# Reshaping an antibody Fv against a CPCC domain protein

The target is a bacterial cysteine-rich CPCC domain-containing protein.

Target sequence: MNYACPCCGYLTFDEKPCGSFEICPVCYWEDDNIQNDNPTRKGGANGVCLNEAKKNFAKFGAIKVEFVKTVRKPLPEESSRSID

Starting Fv, numbered sequentially along each chain: VH: EVKLHQSGAELVNPGASVKISCKAPGYNLIIIVLEWVKQRPGHGLEWIGEIFQYEDEINYNEKFKDKATFTADTSSNTAYMQLSSLTSDDSAVYYCAKQVPFYWGQGTTVTVSS VL: DIELTQSPSSMYASLGERVTITCKASQDIDNDLNWFQQKPGKSPKTLIYHTNILDDGVPSRFSGSGSGQDYSLIISSLEFEDMGIYYCLQDYSDHETFGGGTKLELK

Co-folded model of the target and the binder:
Amino acid sequence: MNYACPCCGYLTFDEKPCGSFEICPVCYWEDDNIQNDNPTRKGGANGVCLNEAKKNFAKFGAIKVEFVKTVRKPLPEESSRSID
Amino acid sequence: EVKLHQSGAELVNPGASVKISCKAPGYNLIIIVLEWVKQRPGHGLEWIGEIFQYEDEINYNEKFKDKATFTADTSSNTAYMQLSSLTSDDSAVYYCAKQVPFYWGQGTTVTVSS
Amino acid sequence: DIELTQSPSSMYASLGERVTITCKASQDIDNDLNWFQQKPGKSPKTLIYHTNILDDGVPSRFSGSGSGQDYSLIISSLEFEDMGIYYCLQDYSDHETFGGGTKLELK
């Protein structure tokens, strides 16, 4: 079962994102649980905080401009989001 | 390539309301930012507002806050814009569009007759 | 509200000509500027987002540049299919605004 990326919300993680350092192929967010849990924290794996990464993804499709050509569009199966 | 699909043209009386639908096949409405845009015949594009359910955000252009209401039905993956108290100034083509990147629906023509 | 002023409002150009369309914002919008093309009777089509990122499937003759308040859309060599109306949109603020449009016609 795939899990939602903390940044883009697509189901791109094969484990619950709690510090695996797995990288989302859609937005390039690296699963750093300190940054996941502290959305204003800029220090960590990603070089931007989670709040800024979300804004960047909404505007140009990646956490930073330099990754726009590296990321891919979500797959159809990644677009479903389970919310309890 | 997946495109947004809007409901068909509407011919309505002044003072009535209309509800325009926008389906987003291949996208989850909760995690996309959905835009609503107006274009009167022979005029440019005018931003009505946006809805982004993931962040509990609805932003209206102040000009339209008493005219337009955005809702969404996640079970049918359909977004709606209701236009109320229609006048001839509301006769236009209305678009929905998703951000990241901006992909547009085909438009819904609303014609307010007398 | 952030105002966008497009220039020119309309223009004629010849096939193969380099075309430049400008969009000036009333304040710094930090590269949050998008470009769309609209042909008669059709919905708008995305060309460029975030100043200079070309959307998939858009011909490489289209490019964008700018920063701060001043942005440009460039068509390096005009083709017949490029006729239409071009719009800029800022998504810097939570109140987004469009430019007034630029109508591009063949000479």

All structures and outcomes here are computed predictions, and none has been checked by experiment.

## The light chain and CDR-H1 at target Lys59 and Ser79

Q: What happens when VH Gly26 to Tyr is paired with VL Asp32 to Leu?

A: The pair scores below the starting design, our baseline, and yields no reliable pose. In the baseline, the VH Gly26 backbone hydrogen-bonds to target Ser79, and VL Asp32 forms a salt bridge with target Lys59. Either swap could be responsible.

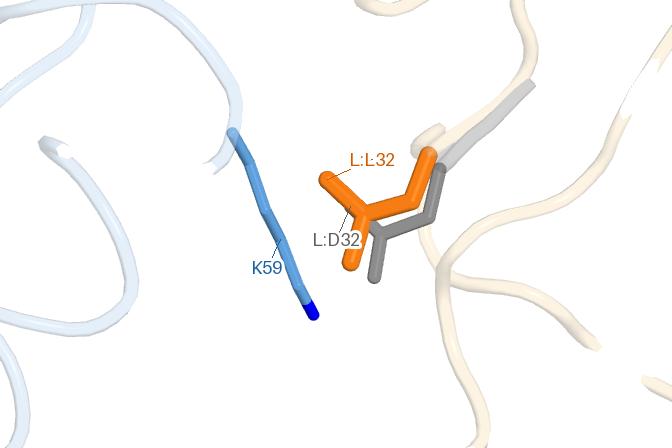
VL Asp32 to Leu, overlaid on the baseline pose, with the old side chain gray, the new one orange and target Lys59 blue. Only one of the repeated predictions is pictured each time, with dashes for its possible hydrogen bonds; the discussion ignores those that don't recur across predictions.

Q: How does VL Asp32 to Tyr fare?

A: It scores about level, so the baseline stays. The ring gives up the salt bridge but rests against target Lys59 and Phe60 and hydrogen-bonds to target Asn56. VL Glu96 now pairs with that lysine, while VH Tyr103 loses its hydrogen bond to target Lys73. Gains and losses may cancel.

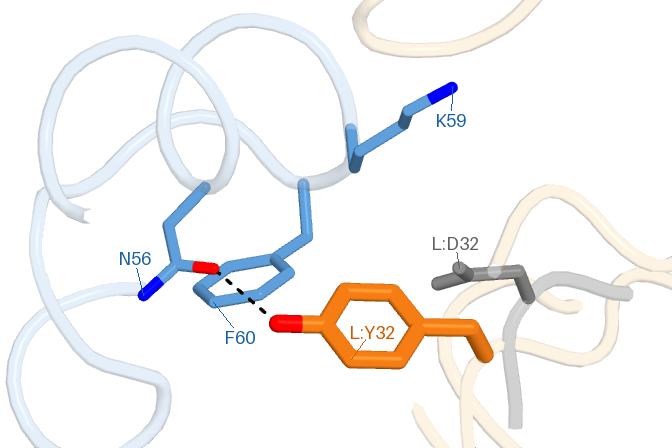
VL Asp32 to Tyr beside target Asn56, Lys59 and Phe60.

## The heavy chain along the target helix

Q: What does VH Gln99 to Gly do in CDR-H3?

A: The score is essentially unchanged, and the swap is not kept. The glutamine only grazes target Ala58 and glycine makes no lasting contact, so there seems little to lose.

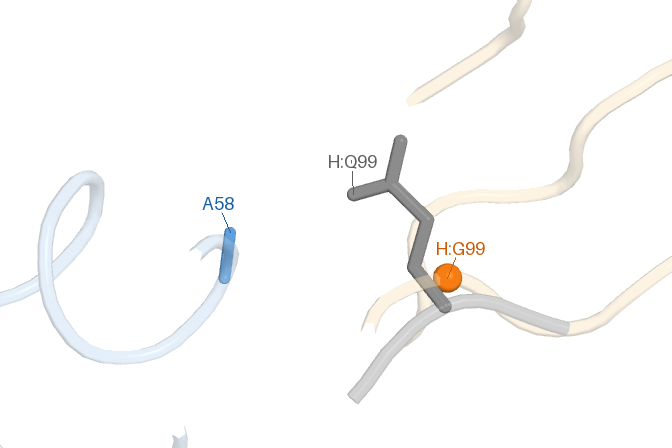
VH Gln99 to Gly near target Ala58.

Q: What about VH Tyr54 to Glu with VH Glu55 to Leu, in CDR-H2?

A: This roughly ties the baseline, which stands. The pose shifts, and the salt bridge to target Lys54 passes from VH position 55 to 54, where tyrosine made only glancing contacts. VH Leu55 merely brushes target Asn51 and Lys54. A tie could hide opposing effects.

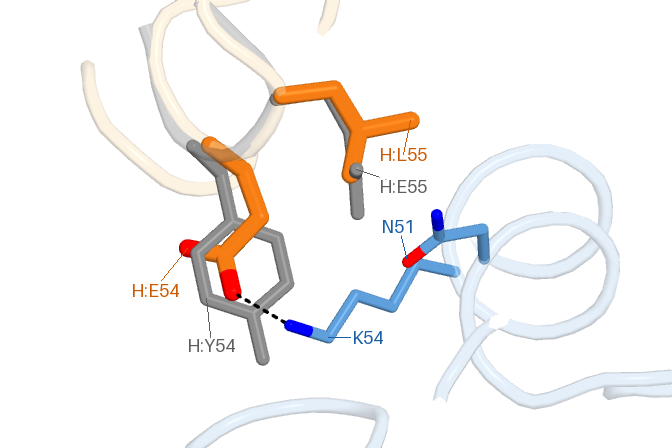
VH Tyr54 to Glu and Glu55 to Leu near target Asn51 and Lys54, with the old binder overlaid on the new pose.

Q: How do VH Val33 to Ile and VH Val100 to Pro do together?

A: They score above the baseline, and both are carried forward. The longer isoleucine in CDR-H1 reaches target Ala58, where valine had no stable contact. Proline keeps valine's packing on target Phe57 and Ala58 and may stiffen CDR-H3.

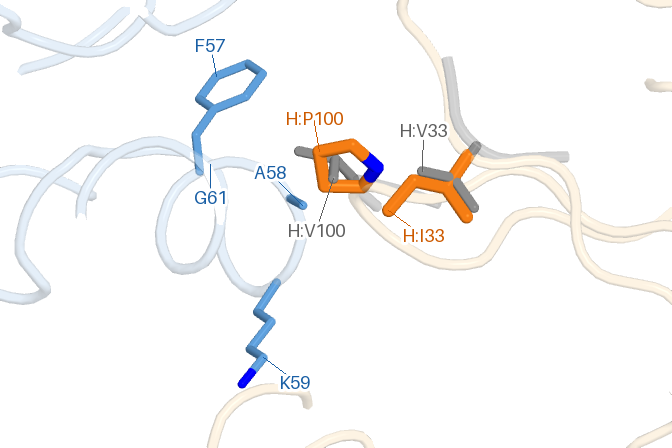
VH Val100 to Pro and Val33 to Ile beside target Phe57, Ala58 and Lys59.

Q: What follows from VH Tyr54 to Leu plus VH Gln99 to Gly?

A: The variant scores far below the baseline, with no dependable pose. In this baseline, VH Tyr54 hydrogen-bonds to the backbone of target Cys5 and Pro6 and lies against Cys8 and Gly9, while VH Gln99 bonds to the target Ala58 backbone. Neither replacement side chain can make such bonds, a plausible cause.

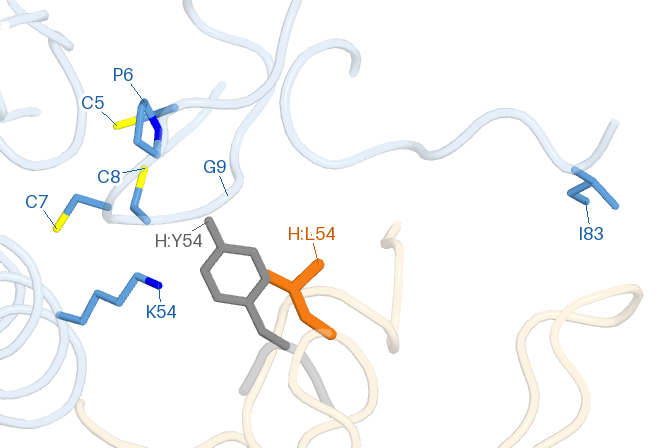
VH Tyr54 to Leu beside the target's Cys5 to Gly9 loop and Lys54.

## The loops around target Ala58 and Lys59

Q: Where does VH Ile30 to Pro with VL Asp32 to Leu land?

A: Far below the baseline, and without a trustworthy pose. VH Ile30 has no regular target contact, but proline could distort CDR-H1. Leucine at VL 32 cannot keep the salt bridge to target Lys59. It has now appeared in two losing pairs, though never alone.

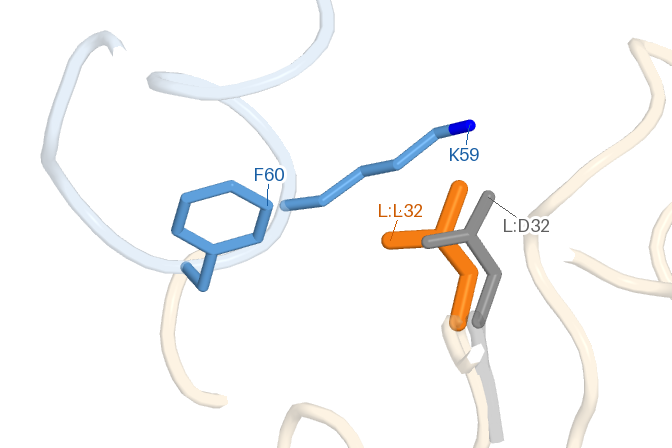
VL Asp32 to Leu overlaid on the baseline pose near target Lys59 and Phe60.

Q: What if VH Pro100 to Val restores the original residue?

A: The reversal scores below the baseline. Valine contacts target Ala58, Lys59 and Phe60, where proline contacts Phe57 and Ala58. With VH Ile33 still present, this isolates a benefit from proline, perhaps through loop shape, since valine has no shortage of contacts.

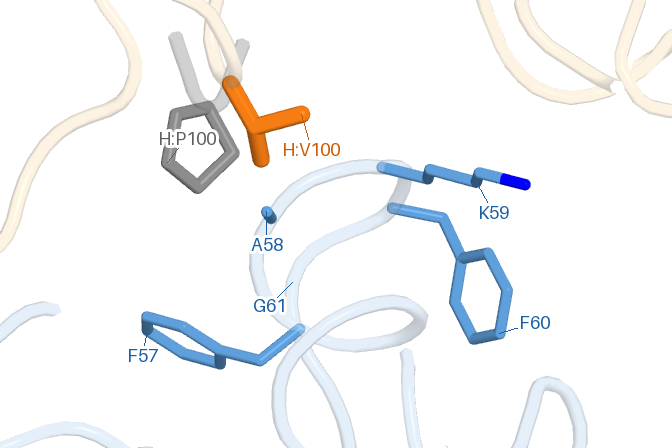
VH Pro100 to Val beside target Phe57, Ala58, Lys59 and Phe60.

Q: How does VL Asp91 to Tyr fare in CDR-L3?

A: Its score falls below the baseline's. Both residues lie against target Lys59 and hydrogen-bond with it, and across the interface VH Tyr54 loses its bond to target Cys5. Removing a negative charge near the lysine may hurt, but the contacts leave the cause open.

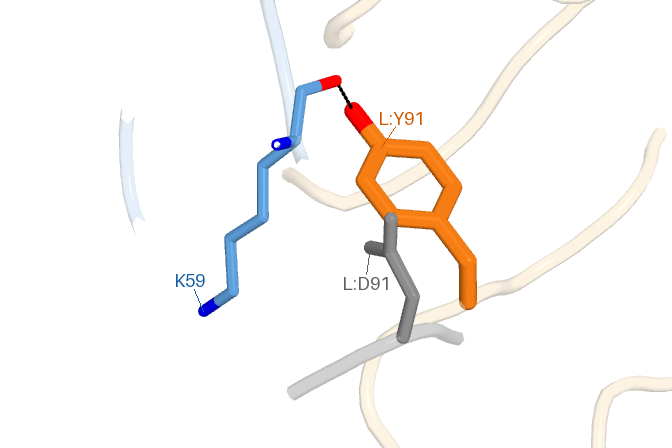
VL Asp91 to Tyr beside target Lys59.

## CDR-H2 between the helix and the cysteine loop

Q: What does VH Glu55 to Leu do on its own?

A: It scores above the baseline and takes its place. The salt bridge to target Lys54 gives way to packing on target Asn51, Lys54 and Lys55. VH Phe52 and Ile33 gain contacts along this helix, although VH Tyr54 and VL Asp32 lose some of theirs. The lysines' long hydrocarbon stems probably suit a nonpolar partner here.

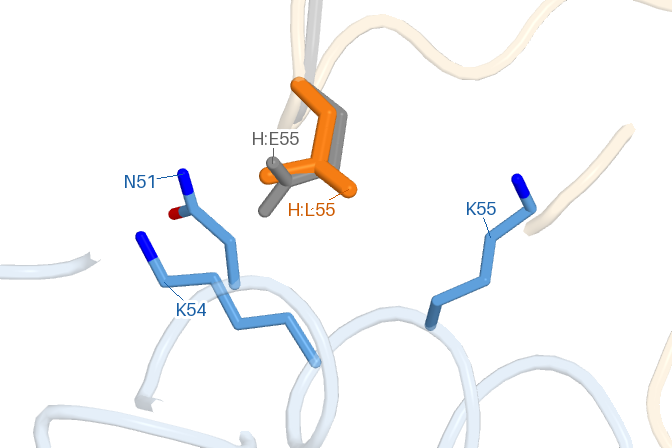
VH Glu55 to Leu near target Asn51, Lys54 and Lys55, with the old binder overlaid on the new pose.

Q: And VH Phe52 to Ile with VH Tyr54 to His?

A: Together they score below the baseline. Phenylalanine covers target Lys54, Lys55 and Ala58, while isoleucine holds none of them. Tyrosine now hydrogen-bonds to the backbone of target Pro6 and Cys7, whereas histidine only skims Cys7. Both smaller residues seem to lack reach, but their effects cannot be separated.

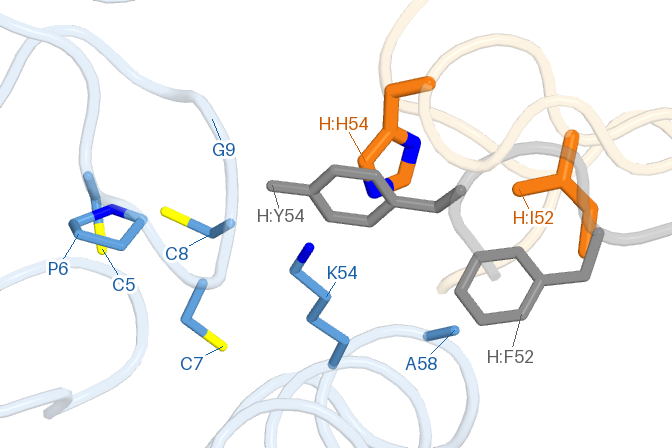
VH Tyr54 to His and Phe52 to Ile near target Pro6, Cys7, Lys54 and Ala58.

Q: What comes of VH Leu55 to Val?

A: Valine scores below leucine. It still meets target Asn51 and Lys54 but misses Lys55, and VH Ile31 and Ile33 each lose a contact. Length appears to matter as well as nonpolar character.

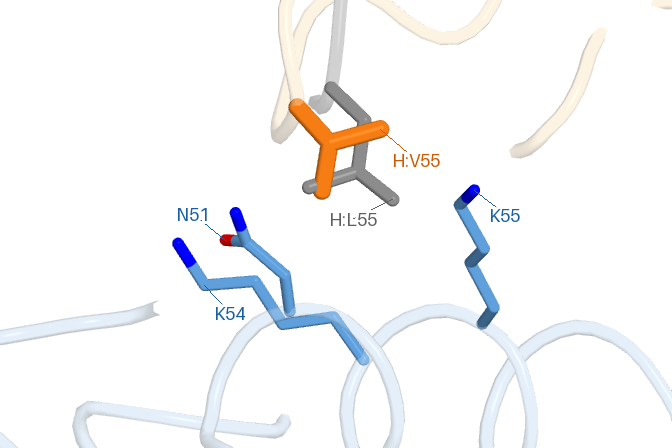
VH Leu55 to Val beside target Asn51, Lys54 and Lys55.

Q: How does VH Tyr54 to Glu do by itself?

A: This swap scores below the baseline. Glutamate gains a salt bridge to target Lys54 but gives up the backbone bonds to target Pro6 and Cys7, and VH Leu55 loses contact with both helix lysines. The charge pair apparently cannot replace a ring that spans loop and helix.

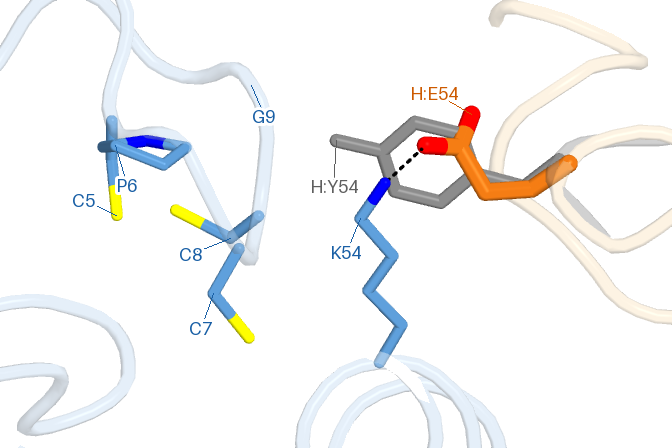
VH Tyr54 to Glu between the target's Cys5 to Gly9 loop and Lys54.

Q: What is the effect of VH Leu29 to Lys with VH Leu55 to Tyr?

A: The score drops far below the baseline, and no credible pose emerges. VH Leu29 hardly contacts target Ile83, but a charge there might unsettle CDR-H1. Tyrosine might be too bulky for leucine's place against target Asn51, Lys54 and Lys55. Both explanations are guesses.

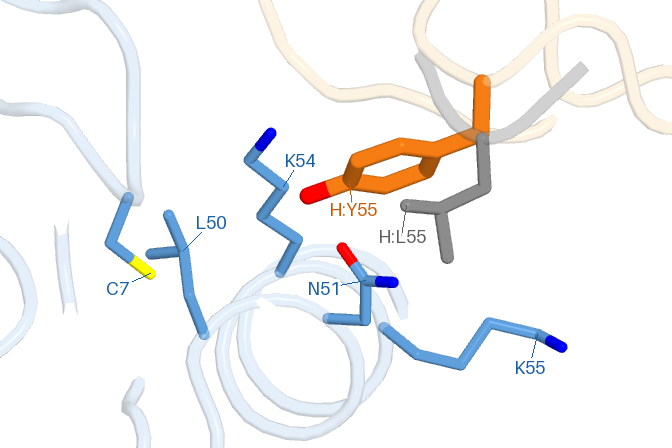
VH Leu55 to Tyr overlaid on the baseline pose near target Asn51, Lys54 and Lys55.

## The loops flanking the helix

Q: How does VL Asp32 to Tyr fare on the current baseline?

A: This time it scores above the baseline and is kept. The aspartate no longer holds any consistent target contact, while tyrosine lies against target Lys59 and Phe60. With no salt bridge left to sacrifice, the same packing plausibly becomes a net gain, even though VH Ile33 loses touch with target Lys55.

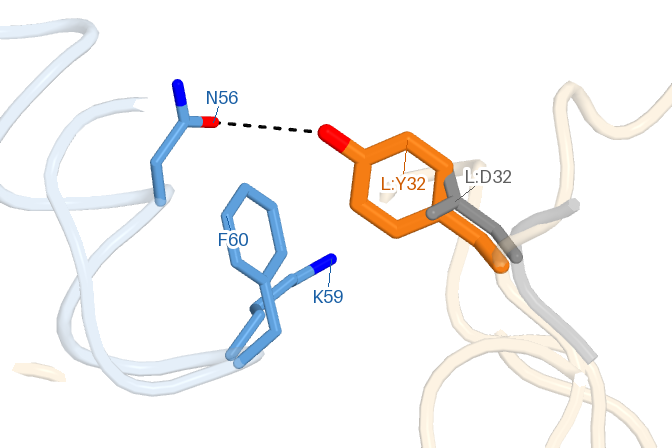
VL Asp32 to Tyr with target Asn56, Lys59 and Phe60.

Q: What about VH Tyr54 to Gln with VH Leu55 to Gln?

A: The double swap scores far below the baseline. VH Gln54 keeps a backbone bond to target Cys7 but loses the one to Pro6, along with the ring's packing. VH Gln55 only brushes the three helix residues that leucine covers. Flexible polar side chains seem poor substitutes for this pair.

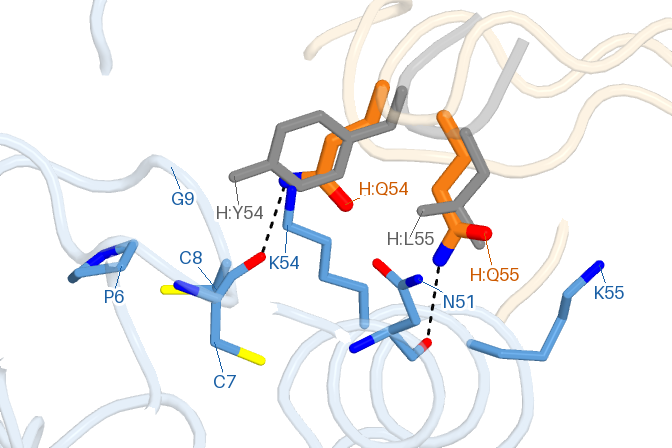
VH Tyr54 to Gln and Leu55 to Gln near target Pro6, Cys7, Asn51, Lys54 and Lys55.

Q: What do VH Ile30 to Val and VH Pro101 to Gly do together?

A: They score above the baseline, and both are adopted. Neither position has a sustained target contact before or after, but VH Pro100 gains packing on target Phe60. Glycine may let CDR-H3 settle differently, though the contacts cannot tell us which swap helps.

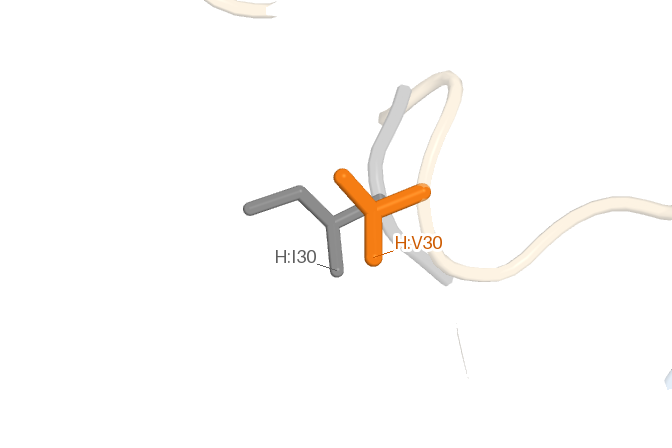
VH Ile30 to Val, with no target residue close enough to draw.

## The whole interface

That design is the overall best, scoring far above the start with a confidently predicted interface. It carries VH Val30, Ile33, Leu55, Pro100 and Gly101, plus VL Tyr32.

Final Fv: VH: EVKLHQSGAELVNPGASVKISCKAPGYNLVIIILEWVKQRPGHGLEWIGEIFQYLDEINYNEKFKDKATFTADTSSNTAYMQLSSLTSDDSAVYYCAKQPGFYWGQGTTVTVSS VL: DIELTQSPSSMYASLGERVTITCKASQDIDNYLNWFQQKPGKSPKTLIYHTNILDDGVPSRFSGSGSGQDYSLIISSLEFEDMGIYYCLQDYSDHETFGGGTKLELK

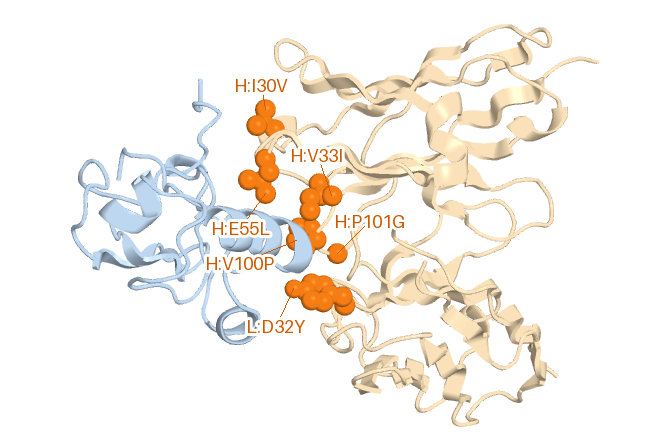
The final complex, with the target pale blue, the binder pale orange and side chains that differ from the start as orange spheres.

The predictions favor covering the target helix from Asn51 to Phe60 with nonpolar and aromatic side chains. The best-supported choices are leucine at VH 55 against target Asn51, Lys54 and Lys55, tyrosine at VH 54 bonding to the cysteine loop's backbone, and proline at VH 100 over target Ala58 to Phe60. Tyrosine at VL 32 helps against target Lys59 and Phe60 once the aspartate's salt bridge has lapsed.

VH Phe52 and Ile33 extend the helix packing, and VL Tyr49 and His50 also meet target Phe60, though none is tested alone. Acidic residues have a place too: VL Asp91 is favored beside target Lys59, while VH Glu57 and VL Asp56 pair with target Lys55 and Lys73.

The predictions argue against trading packing at VH 54 or 55 for a salt bridge to target Lys54, shortening VH Leu55, or putting tyrosine at VL 91. Leucine at VL 32, proline at VH 30, lysine at VH 29 and tyrosine at VH 55 also warrant caution, though each is seen only alongside another swap.